# Nanobody replacements at the surface of a Fibrobacter toxin

The nanobody covered a surface of a Fibrobacter toxin formed by the N-terminal segment, a loop bearing acidic and aromatic side chains, and neighbouring strands. Structures and outcomes were computed, so every change in binding described here is a prediction rather than a measurement.

Target sequence: MYITDIKVRFDEEKAQKVLEKHGVVMEEVRQEILAERFKPELVRNQRDHEGQRMFLVIIKGYVICVPFVEEKDGTFFLKTAFPNRVYQRRYENGELRI

Starting nanobody: EVQLVESGGGLVQAGGSLRLSCAASGRTDGIRAMGWFRQAPGKERTFVARIRIRIDSTYYADSVKGRFTISRDNAKNTVYLQMNSLKPEDTAIYYCAARLRRSSSSEFQYWGQGTQVTVSS

Predicted structure:
Amino acid sequence: MYITDIKVRFDEEKAQKVLEKHGVVMEEVRQEILAERFKPELVRNQRDHEGQRMFLVIIKGYVICVPFVEEKDGTFFLKTAFPNRVYQRRYENGELRI
Amino acid sequence: EVQLVESGGGLVQAGGSLRLSCAASGRTDGIRAMGWFRQAPGKERTFVARIRIRIDSTYYADSVKGRFTISRDNAKNTVYLQMNSLKPEDTAIYYCAARLRRSSSSEFQYWGQGTQVTVSS
Repeated sequence: MYITDIKVRFDEEKAQKVLEKHGVVMEEVRQEILAERFKPELVRNQRDHEGQRMFLVIIKGYVICVPFVEEKDGTFFLKTAFPNRVYQRRYENGELRI
Repeated sequence: EVQLVESGGGLVQAGGSLRLSCAASGRTDGIRAMGWFRQAPGKERTFVARIRIRIDSTYYADSVKGRFTISRDNAKNTVYLQMNSLKPEDTAIYYCAARLRRSSSSEFQYWGQGTQVTVSS
């Protein structure tokens, strides 16, 4: 294990809810992040989520927003994942590069 | 092909501060992490700090935690090491290193020439 390796985890029960609600497979999201195929972004609602960051990843042509926190050991804990029409439109228009 | 150039080394009294810079050039879009290592006379090169590029995730050796801060400039492919509360045992040649997206044989593939830091009593 290298000191620069990315470690990613998520809650399995939450992952099931994400799959049911959004059709998003959290393990696929995790693999994109491990492969560093993401764009970091701030969550748009900074008033209620000050400093909250997310990954943007592409899953089967869709932009998926992935709020996360960094744990003390450098592991990224993925809180949830969901598609978003604003980011999807930007991506399709070439205005967002991931 | 990545080239790394360190700067900012020098002579400083114990308790003082220095800031090292590492400028990356060449094919820098593949860099995923950059770091600092140091080598004291007669000793092996040891890890100091690293930063994951794009997400600014930092990690430090225990010996420098709380005294050193690694950071980067988003507009420039430049990484910094702010060294505070310097001690004589921090005396070493400091090397910048860069990791590409996937490493097959070593964790860091590119290294700078090093910059000397000397901390006097």

Numbering is sequential along each chain, not by an antibody scheme. Initially, binder CDR3 lay along target Y2–D5, CDR1 reached target E36, and CDR2 contacted target F38, P40 and F76. Each variant was made from the running best and compared with it.

## R32S

R32S in CDR1 came out behind the starting design in the prediction. Arginine had formed a salt bridge with target E36, which the short, neutral serine only grazed. Binder R99 gained a bridge to E36, apparently without making up the loss.

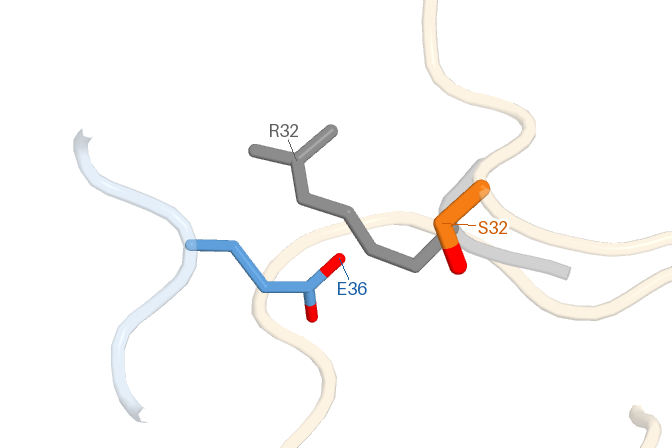
R32S beside target E36, with the old side chain gray, the new one orange and target residues blue. Here and below, any dashes link polar atoms that lie close in one sampled model; the text counts only contacts that most of the models share.

## R32S, R52Y and S105G

Combining R32S, R52Y and S105G gave a far poorer predicted binder that could not be reliably placed. In CDR2, R52 had hydrogen-bonded to the target D5 backbone and touched target I6, whereas S105 in CDR3 had only brushed target Y2.

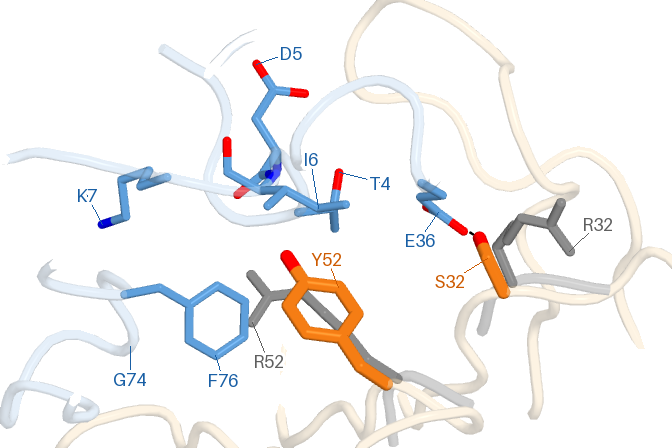
R52Y and R32S with target D5, I6 and E36.

## R32S and R52Y

R32S with R52Y also greatly underperformed in silico, again with an uncertain pose. S105G was therefore unnecessary for the drop, and R52Y deepened the penalty of R32S, perhaps because two polar anchors were removed together.

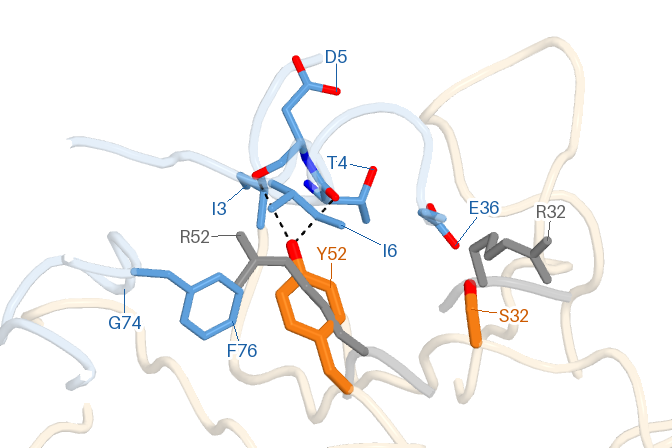
R52Y and R32S near target D5, I6, E36 and F76.

## R54Y

R54Y in CDR2 was a poorer predicted binder. Arginine had rested against target F38 and hydrogen-bonded to the backbone of target E36 and F38. The model could not settle on a pose, leaving tyrosine's contacts unknown.

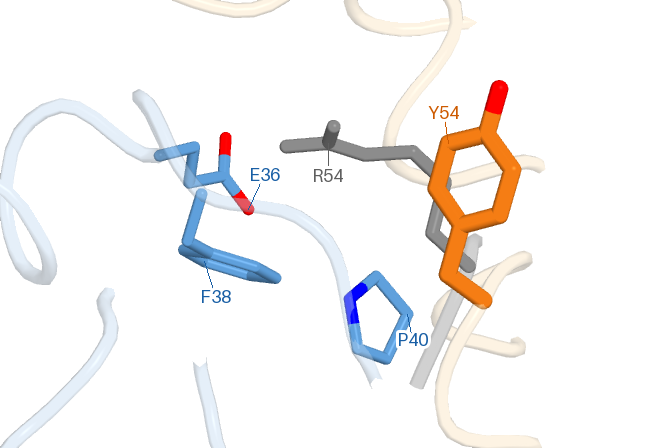
R54Y with target E36, F38 and P40.

## S57W and R101Y

S57W with R101Y came out far behind in the prediction, without a dependable pose. S57 in CDR2 had hydrogen-bonded to target E70, and R101 in CDR3 to the target A35 backbone. Bulky rings may have suited these polar sites poorly, although their effects were not separated.

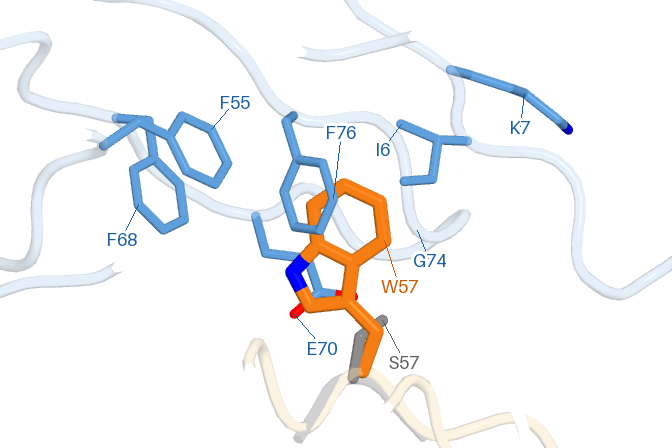
S57W laid onto the earlier pose, near target F68, E70 and F76.

## R52Y and F108T

R52Y with F108T outperformed the starting design in silico and became the running best. Y52 retained arginine's contacts with target D5 and I6, added backbone hydrogen bonds at target T4 and I6, and reached target F76. In CDR3, T108 gave up phenylalanine's contacts with target I3 and T4. The pose shifted, bringing framework F37 against target M1 and I3. Given its earlier results alongside R32S, tyrosine's value probably depended on its context.

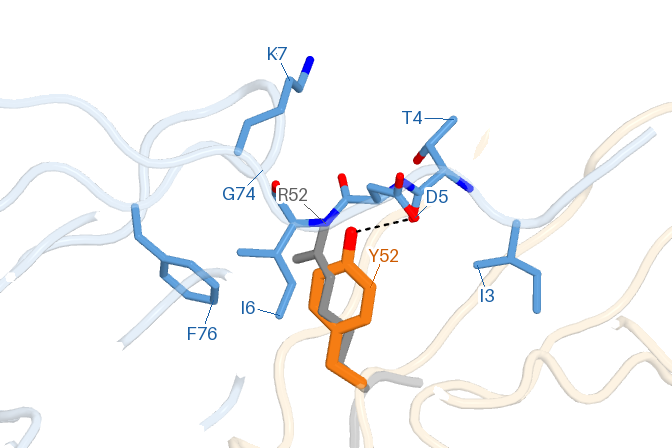
R52Y with target T4, D5, I6 and F76.

## G35D

G35D in CDR1 was a much poorer predicted binder, and its placement was unresolved. Glycine had lain at the edge of contact with target I3, where a carboxylate would probably be costly to bury.

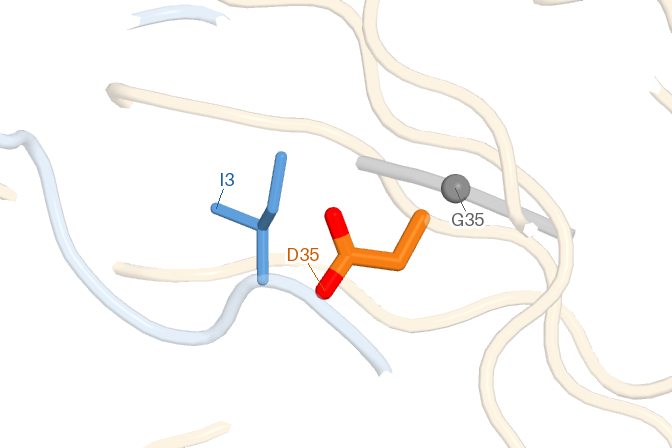
G35D beside target I3.

## Y59R

Y59R in CDR2 underperformed in silico. Tyrosine had lain against target D73 and G74; arginine stayed at D73 and hydrogen-bonded to its backbone, but lost G74. Binder Y52 also left target F76, suggesting that the new bond did not offset the reduced packing.

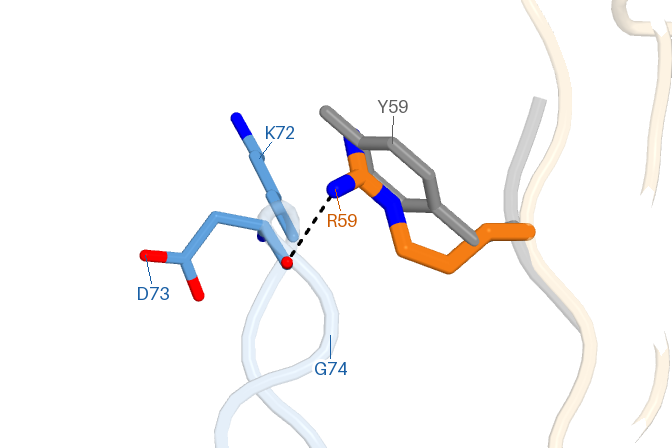
Y59R with target K72, D73 and G74.

## G35L, A97Y and R99F

Together, G35L, A97Y and R99F came out far behind in the prediction, with no trustworthy pose. R99 in CDR3 had contacted target Y2 and I3 and formed a salt bridge with target D5, which phenylalanine cannot do. The other replacements may have crowded target I3.

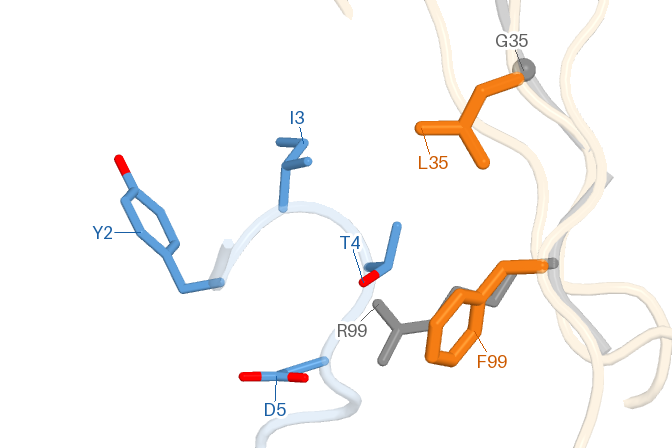
R99F and G35L with target Y2, I3, T4 and D5.

## A33M

A33M in CDR1 was a better predicted binder and was carried forward. Alanine had touched only target I3, whereas methionine also reached target D5 and I6, plausibly filling space with its long, flexible side chain. Binder Y52 exchanged its bonds to the target backbone for a hydrogen bond to target E36.

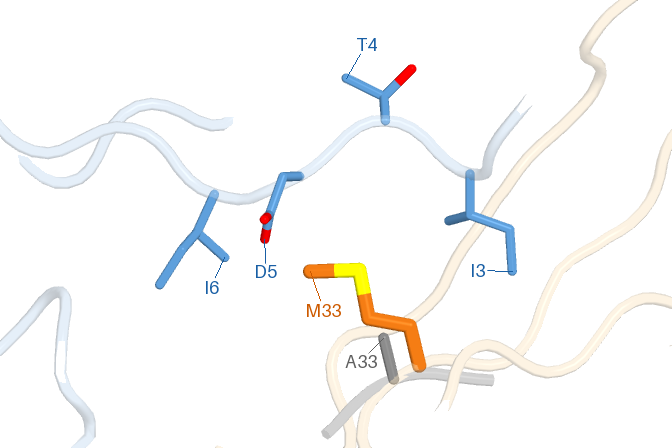
A33M with target I3, T4, D5 and I6.

## R101Y, S106M and Q109Y

The CDR3 replacements R101Y, S106M and Q109Y greatly underperformed in silico. Y101 lost arginine's salt bridge with target E36 and touched target R97 instead. Y109 still touched target I3, but traded glutamine's hydrogen bonds to the target M1 and I3 backbone for one to E36. Position 106 stayed out of contact. The pose shifted and binder R32 lost its salt bridges, so disrupted polar anchoring was a likely cause.

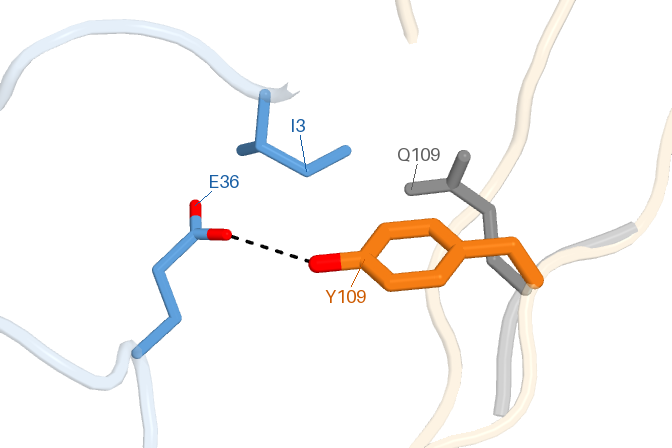
Q109Y with target I3 and E36, the old binder laid onto the new pose.

## S106D

S106D came out about level in the prediction and was not retained. Neither serine nor aspartate made lasting contact with the target.

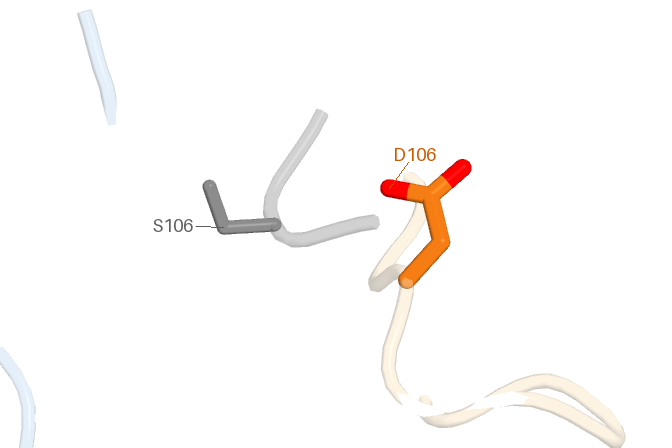
S106D, the old binder laid onto the new pose, with no target residue near enough to draw.

## R54P, I55V and L100E

R54P, I55V and L100E together came out ahead in the prediction, giving a new running best. P54 kept the contact with target F38 but lost arginine's polar bonds. V55 retained target F76, released target P40, F55 and F68, and made a backbone hydrogen bond to target R53. Position 100 had no persistent contact before or after. Binder R32 lost its salt bridges, while R99 gained one to target E36. Proline may have stiffened CDR2, but the contacts did not clearly explain the gain.

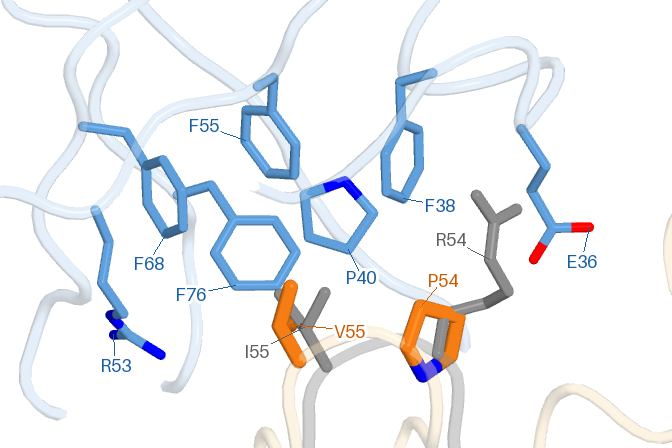
I55V and R54P with target E36, F38, R53 and F76.

## R102K, S106G and E107Q

With R102K, S106G and E107Q, the design outperformed the running best in silico and replaced it. K102 preserved arginine's salt bridge with target D5 and backbone hydrogen bond to target E36, while fitting against E36 and bonding to the target L34 backbone. Q107 settled against target Y2, which glutamate had only skimmed, and G106 stayed out of contact. Closer fit and less negative charge near an acidic surface may both have helped.

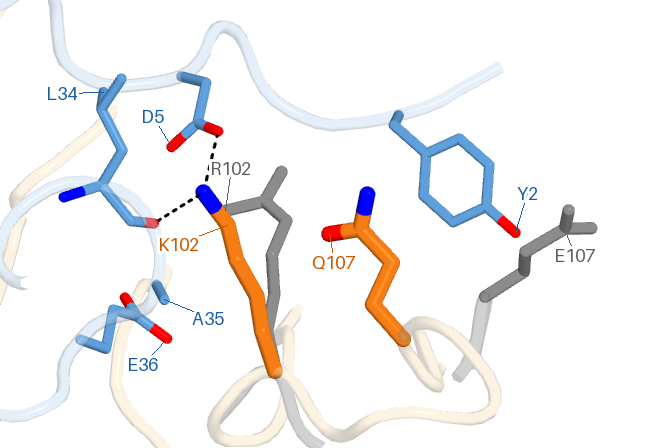
R102K and E107Q with target Y2, D5, L34 and E36.

## Y52R, V55I and Q107L

Y52R, V55I and Q107L yielded a far poorer predicted binder. R52 kept only target F76, losing tyrosine's contacts with target I6, E36 and F38. I55 added target P40, and L107 remained against target Y2. Loss of the ring was the likeliest cause, although it was not isolated.

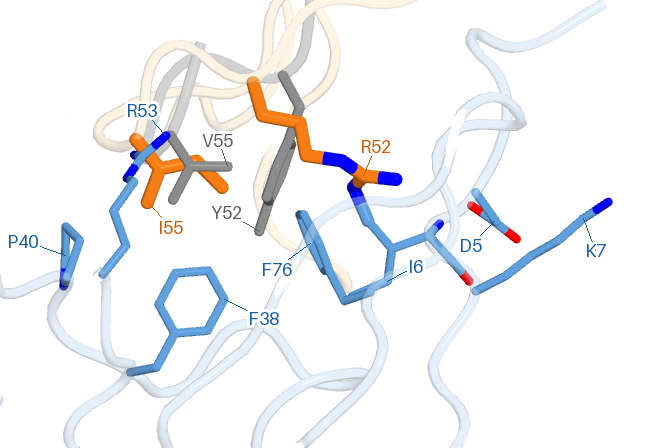
Y52R and V55I with target I6, F38, P40 and F76.

## G35L, Y59F and E100R

G35L, Y59F and E100R collectively underperformed in silico. L35 reached target T4, but binder M33 and R50 lost target I3, consistent with crowding. F59, lacking the hydroxyl, kept target D73 but lost T4. R100 made no stable contact, where glutamate had grazed target E36.

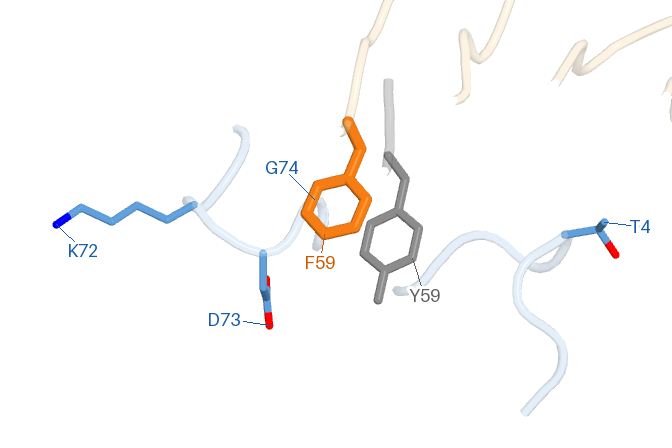
Y59F with target T4, D73 and G74.

## E100Y and K102I

E100Y with K102I came out behind in the prediction. Y100 did not engage the target. I102 kept the packing and backbone hydrogen bond at target E36 but lost lysine's bonds to target D5 and L34, suggesting that the charged amine mattered.

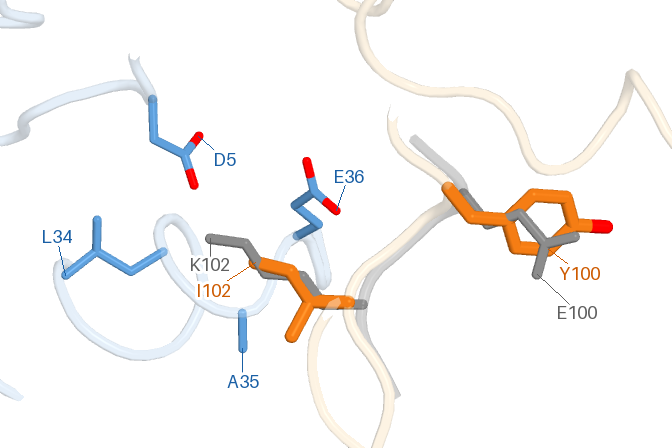
K102I and E100Y with target D5, L34 and E36.

## Final design and target preferences

The overall best carried A33M, R52Y, R54P, I55V, L100E, R102K, S106G, E107Q and F108T. It was a far better predicted binder than the start, with a confidently modelled interface.

Final nanobody: EVQLVESGGGLVQAGGSLRLSCAASGRTDGIRMMGWFRQAPGKERTFVARIYIPVDSTYYADSVKGRFTISRDNAKNTVYLQMNSLKPEDTAIYYCAARERKSSSGQTQYWGQGTQVTVSS

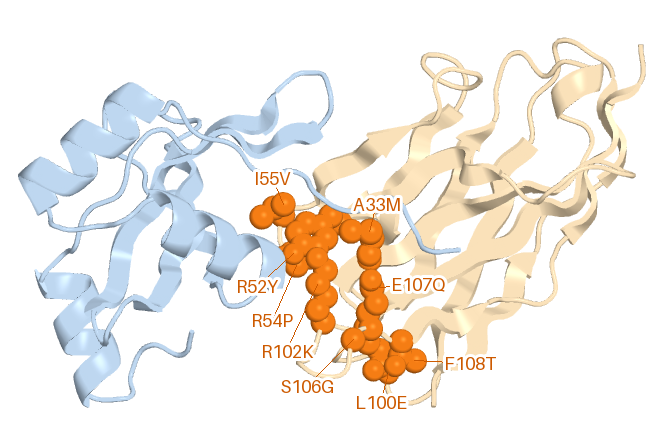
The final complex, with the target pale blue, the binder pale orange and side chains differing from the start as orange spheres.

The predictions favored positive side chains at binder positions 99 and 102, facing target D5 and E36. Along the target's N-terminal segment, they favored nonpolar contact with I3 from binder M33 and F37, and backbone hydrogen bonds from binder R50 and Q109. Target I6, F38 and F76 suited binder Y52, supported by compact P54 and V55, while S57 bonded to target E70 and Y59 covered target D73. Several of these preferences were inferred from combined replacements.

The predictions disfavored variants that enlarged binder G35, replaced Y59, or put aromatic rings in place of the polar residues at binder positions 54, 57, 99, 101 and 109. Position 106, which stayed clear of the target, appeared tolerant.